# Refining a minibinder against a streptococcal TlpA reductase

The starting design is a 73-residue minibinder that meets its target, a TlpA family protein disulfide reductase from Streptococcus, with its N-terminal loop and second helix.

Target sequence: MSQQKTEKTEKSHEQHAQSDSNDNGLQSVVEGQKAPELKLKDKDGKDVSLADYAGKKIYLNFWASWCEPCKDEMPHLEKVYQKYKNDPNYAFLSVVAPNDAKYGNTSSTDSSEQKILETAKAAGITYPVLYDQNNGALNSYSLRAFPSHVFINSDGTVNKVFAGELNQETLEAGLKALK

Starting binder: GVYSFDPTEEERKEILRNAEEILRLLEEGKITPKEVKEEYPEIYGYMGALLYFSDDEELKELIKRLIELVEKQ

In the binder's loop, G1, Y3 and F5 form backbone hydrogen bonds with the target's E165, F146 and R144, respectively. From the second helix, E42, Y46 and A49 gather around the target's W66, while Y52 and F53 rest against the target's L138. The binder's D6 and D55 both form salt bridges with the target's R144.

All structures here, and all verdicts on whether binding rises, falls or holds, come from computation and not from measurement. Each mutant is built on the baseline, the best design so far, and compared with it. Mutated positions always belong to the binder.

## 1. Positions 7 and 45

The first mutant changes P to L at position 7 and G to S at position 45. P7 has no lasting target contact, while the backbone of G45 hydrogen bonds to the target's T109.

The modelled interface deteriorates sharply, leaving no reliable binding arrangement, and both mutations are dropped. Serine may crowd a close approach to the target, or losing proline may loosen the loop; the pair cannot tell us which.

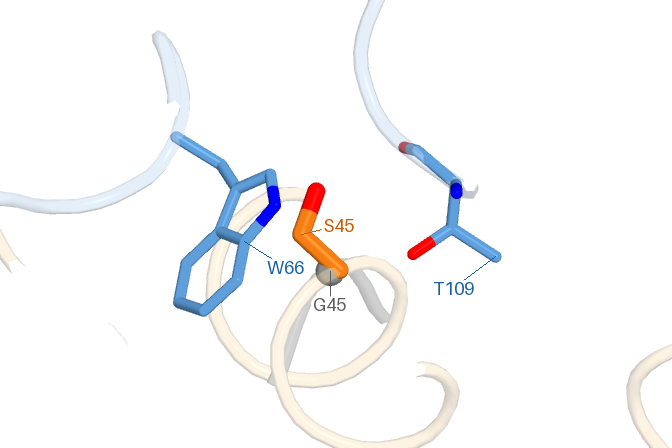
G to S at position 45, overlaid on the earlier design's pose near the target's W66 and T109, with the old side chain gray, the new one orange and target residues blue. In every panel, a dashed line is a polar contact in that particular model; the discussion ignores those that don't recur across predictions.

## 2. Position 49

Next comes A to E at position 49, where the alanine's methyl group sits against the target's W66.

This is predicted to be very harmful, so alanine stays. The binder can no longer be placed with confidence. Glutamate is longer and charged, and probably fits poorly in a tight space beside an aromatic ring.

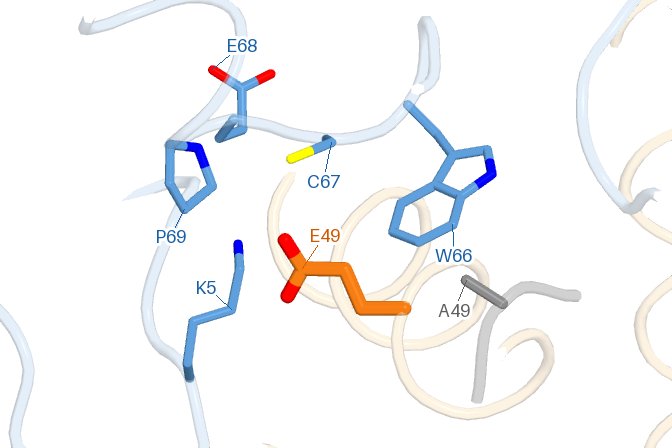
A to E at position 49, with the target's W66, C67, E68 and P69.

## 3. Position 49

The same alanine beside the target's W66 now takes a neutral replacement, A to Q at position 49.

Again the modelled interface deteriorates severely, with no dependable pose, and the mutant is set aside. Glutamine resembles glutamate without the charge, so size or polarity is the likelier problem for both.

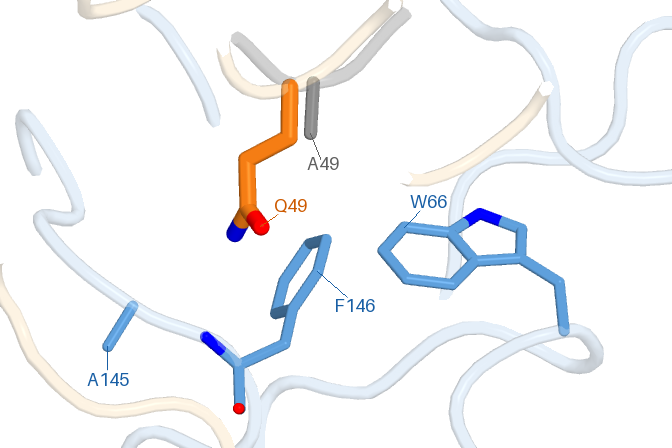
A to Q at position 49, overlaid on the earlier design's pose with the target's W66, A145 and F146.

## 4. Position 34

K to E at position 34 reverses a charge in the second helix, at a residue with no persistent target contact.

The mutation is predicted to be harmless but brings no gain, and the baseline stands. The glutamate also stays clear of the target, which probably explains why its charge matters so little.

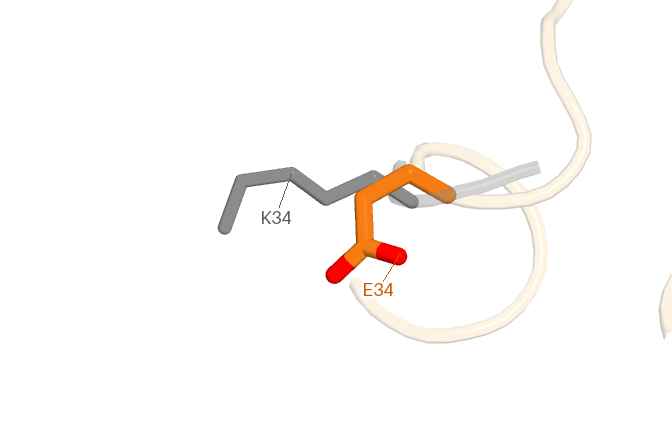
K to E at position 34, with no target residue near enough to draw.

## 5. Positions 6 and 44

This mutant combines D to G at position 6 with Y to F at position 44. D6 pairs with the target's R144, and Y44 leans on the target's T109.

Together they are predicted to be highly harmful, and neither is kept. No trustworthy pose emerges. Glycine gives up a salt bridge and makes the loop more flexible, while phenylalanine lacks a hydroxyl, and either loss could be responsible.

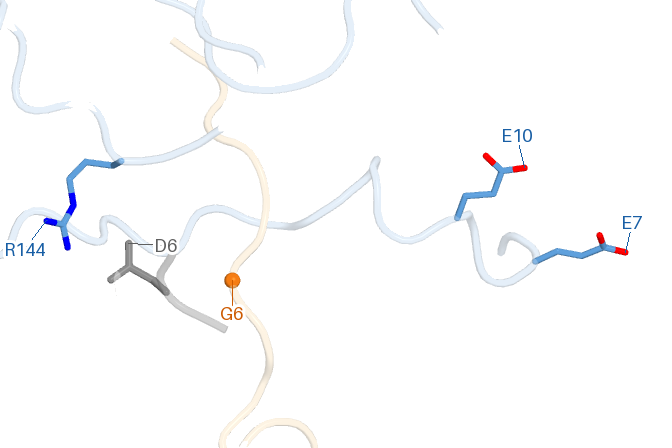
D to G at position 6, with the target's E7, E10 and R144.

## 6. Positions 3 and 5

Two loop aromatics change: Y to R at position 3 and F to L at position 5. The Y3 ring touches the target's W66, C67 and P69, and F5 lies along the target's L143 through F146.

The modelled interface deteriorates so much that the binder's placement becomes uncertain, and the pair is discarded. The rings plausibly hold the loop where its backbone can hydrogen bond to the target, though their separate contributions remain unknown.

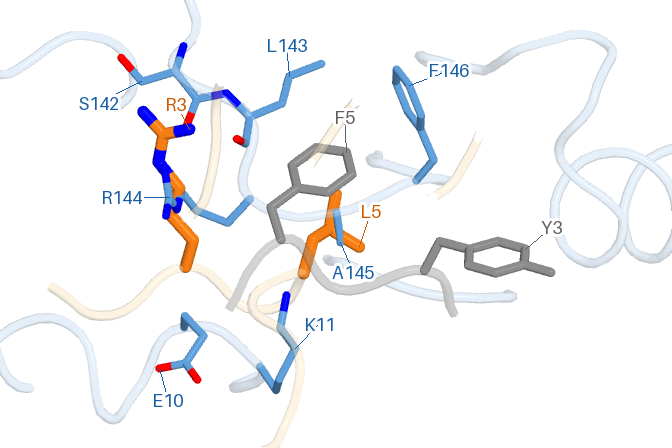
Y to R at position 3 and F to L at position 5, overlaid on the earlier design's pose with target residues including L143, R144, A145 and F146.

## 7. Position 3

Y to F at position 3 removes only the hydroxyl from the ring that meets the target's W66, C67 and P69.

A large deterioration follows, with no convincing pose, so the baseline keeps Y3. The site seems to prefer tyrosine specifically. The contacts do not explain why, since the starting hydrogen bond to the target's F146 uses the backbone.

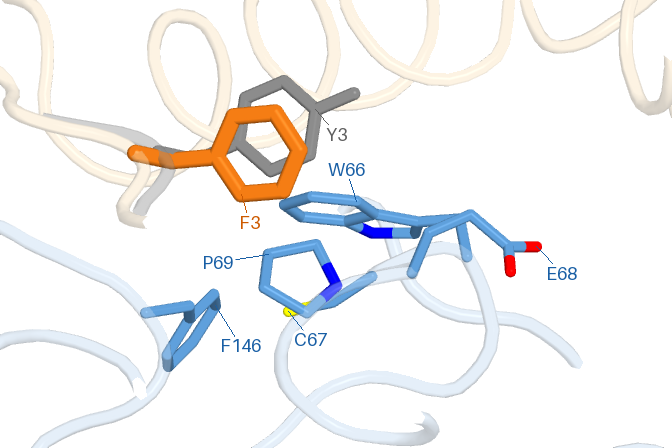
Y to F at position 3, with the target's W66, C67, E68, P69 and F146.

## 8. Positions 42 and 53

Here E to A at position 42 accompanies F to Y at position 53. E42 touches the target's W66 and the like-charged E68. F53 rests on the target's L138 and L143, and its backbone hydrogen bonds to the target's R144.

The combination is predicted to be very harmful and is not carried forward. It yields no reliable pose. A hydroxyl may be unwelcome among the leucines, or alanine may offer too little at position 42.

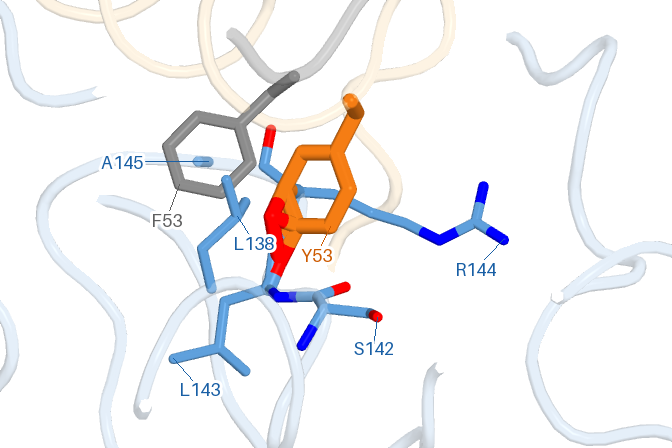
F to Y at position 53, with the target's L138, S142, L143, R144 and A145.

## 9. Positions 41 and 62

This mutant pairs P to E at position 41 with L to K at position 62. P41 only grazes the target's W66, and L62, in the third helix, has no regular target contact.

The modelled interface improves, and both mutations enter the baseline. E41 lies against the target's W66 and forms a salt bridge with the target's K115, while K62 remains out of contact. Fuller contact with the tryptophan is a plausible cause, but an indirect effect of K62 cannot be excluded.

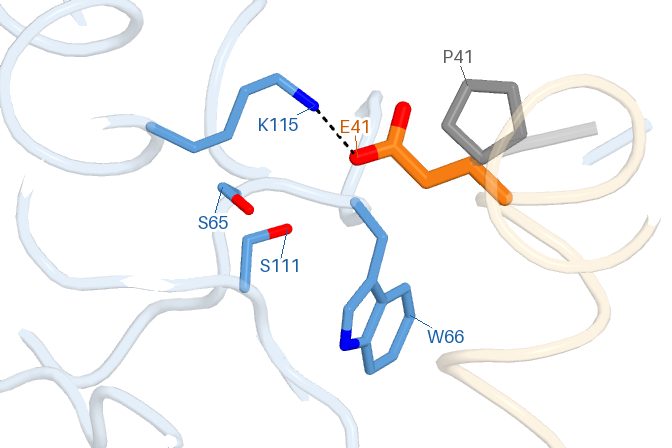
P to E at position 41, with the target's S65, W66, S111 and K115.

## 10. Position 45

G to E at position 45 adds a long acidic side chain where the backbone hydrogen bonds to the target's T109.

The modelled interface deteriorates greatly, and glycine is retained. E45 presses against the target's W66 and the binder shifts. Its A49 loses the target's W66, and its F53 trades the target's S142 for T109. Along with the earlier serine mutant, this suggests there is little room for a side chain.

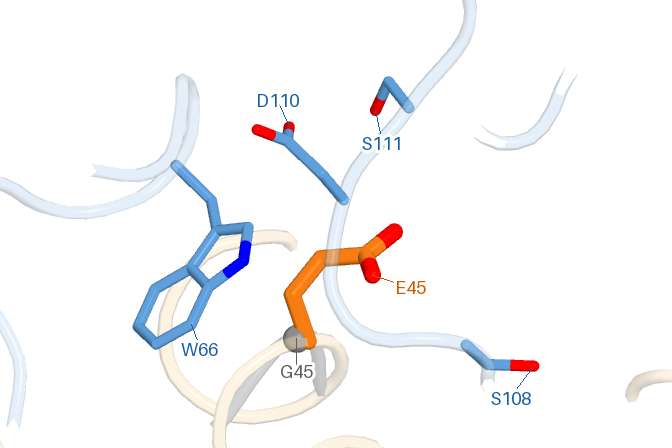
G to E at position 45, with the old binder overlaid on the new pose beside the target's W66, S108, D110 and S111.

## 11. Position 42

E to Y at position 42 replaces an acid that touches the target's W66 and sits close to the target's negative E68.

The mutation is predicted to be strongly harmful and is rejected. Tyrosine contacts the target's W66, E68 and K71, hydrogen bonding to the last two, but the binder moves. Its G45 loses the hydrogen bond to the target's T109, and its F53 leaves the target's S142 and L143. The bulky ring may force an awkward fit that its new contacts cannot repay.

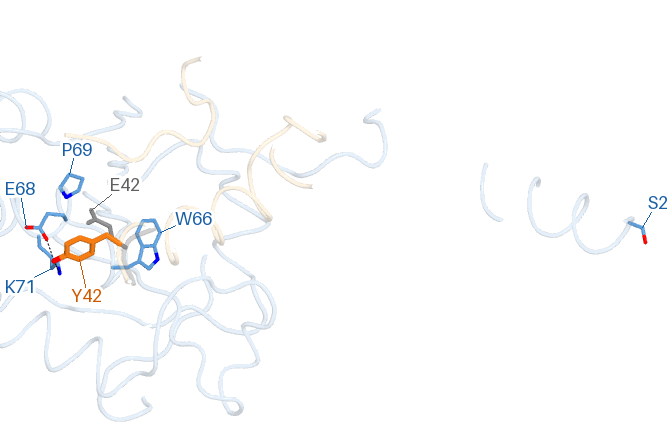
E to Y at position 42, with the target's W66, E68, P69 and K71.

## 12. Position 41

E to F at position 41 replaces the glutamate that touches the target's W66 and pairs with the target's K115.

The modelled interface holds about level, so E41 stays. Phenylalanine meets the target's S65 and W66, while the salt bridge disappears and the binder's E42 loses touch with that tryptophan. The charge pair is apparently dispensable when a ring covers W66 instead.

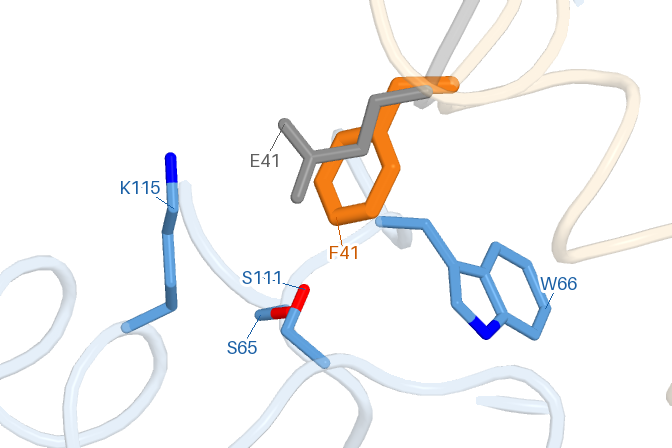
E to F at position 41, with the target's S65, W66, S111 and K115.

## 13. Position 42

E to S at position 42 puts a short, neutral side chain in place of the acid beside the target's W66 and E68.

This is predicted to be harmless, without any advantage, and the baseline is unchanged. Serine hydrogen bonds to the backbone of the target's W66, and the binder's A49 gains the target's T109. The pose shifts, and the binder's G45 and F53 lose the same contacts as with tyrosine. Those losses alone therefore cannot explain the tyrosine result, and size may be the difference.

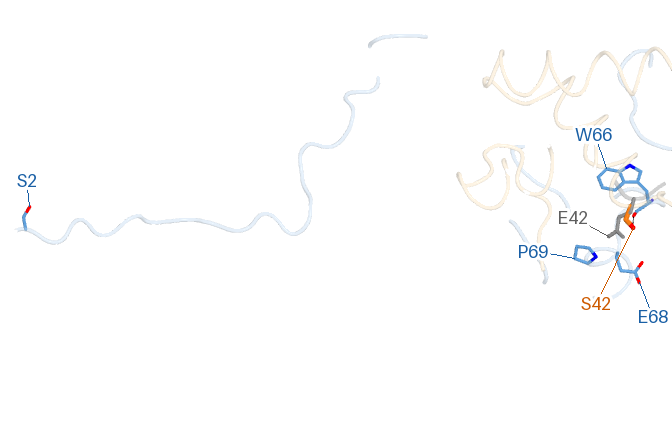
E to S at position 42, with the target's W66, E68 and P69.

## 14. Position 15

I to V at position 15 trims one carbon from a residue in the first helix that has no steady hold on the target.

The modelled interface improves, and V15 joins the baseline. Valine makes no lasting contact either. The binder's Y52 gains the target's T109, while Y3 loses the target's C67 and G45 its hydrogen bond to T109. These changes do not readily explain the gain, which may reflect altered packing within the binder.

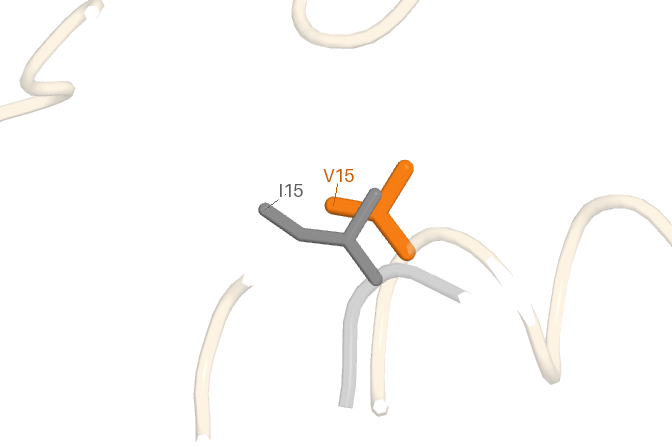
I to V at position 15, with no target residue within drawing range.

## 15. Position 67

I to V at position 67 makes the same trim in the third helix, again at a residue without sustained target contact.

The mutation is predicted to be helpful and is carried forward. V67 just brushes the target's S108. The binder's Y52 settles against the target's N139 and leaves L138, while its F53 loses the target's L143. So faint a new contact suggests an indirect benefit, perhaps through how the helices sit together.

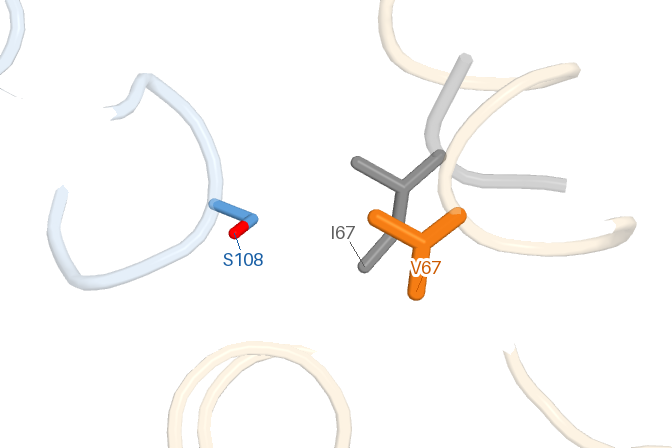
I to V at position 67, with the target's S108.

## 16. Positions 46 and 53

This mutant joins Y to F at position 46 with F to P at position 53. Y46 lies against the target's W66. F53 touches the target's L138 and hydrogen bonds through its backbone to the target's R144.

The modelled interface deteriorates markedly, and both are discarded. F46 still meets the tryptophan, but P53 only skims the target's R144. The pose shifts, and the binder's Y52 exchanges the target's T106, T109 and N135 for L138. Proline removes a ring and disrupts helices, making it the likelier cause, although it is not tested alone.

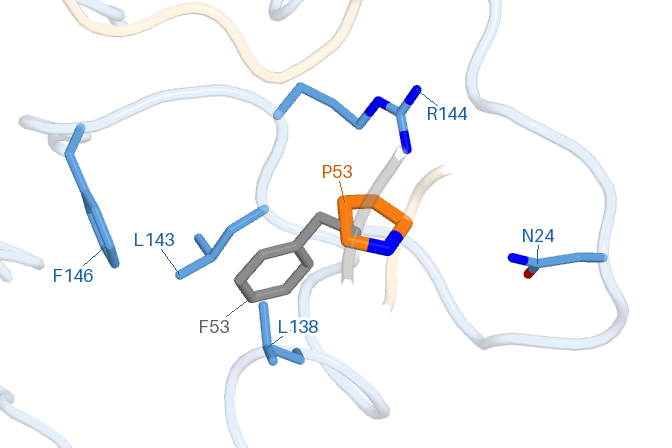
F to P at position 53, with the target's L138, L143, R144 and F146.

## The resulting design and what the target favors

The best design is mutant 15, carrying I to V at positions 15 and 67, P to E at position 41 and L to K at position 62. Its predicted interface is confident and far better than the starting one.

Final binder: GVYSFDPTEEERKEVLRNAEEILRLLEEGKITPKEVKEEYEEIYGYMGALLYFSDDEELKEKIKRLVELVEKQ

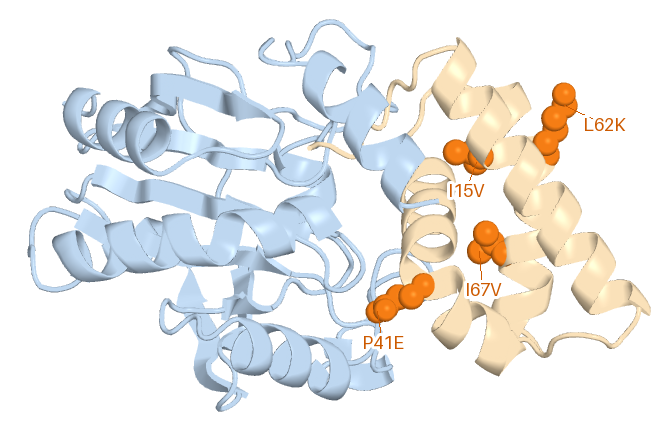
The final complex, with the target pale blue, the binder pale orange and side chains that differ from the start as orange spheres.

The predictions favor an N-terminal loop that hydrogen bonds through its backbone to the target's R144, F146 and E165, with tyrosine at position 3 and the F5 ring retained. The binder's D6 and D55 complement the target's R144, and its Y52 and F53 cover the area around the target's L138 and N139. Support for F5, D6 and F53 comes from paired mutations, while Y52 and D55 are never varied.

Around the target's W66, the predictions favor keeping the Y46 ring, with glycine at position 45 and alanine at 49. Position 41 accepts glutamate or phenylalanine, and position 42 glutamate or serine. Away from the main contacts, valine is preferred over isoleucine at 15 and 67. The changes to avoid are longer polar side chains at 45 and 49, a bulky ring at 42, loss of the Y3 hydroxyl and, probably, proline at 53.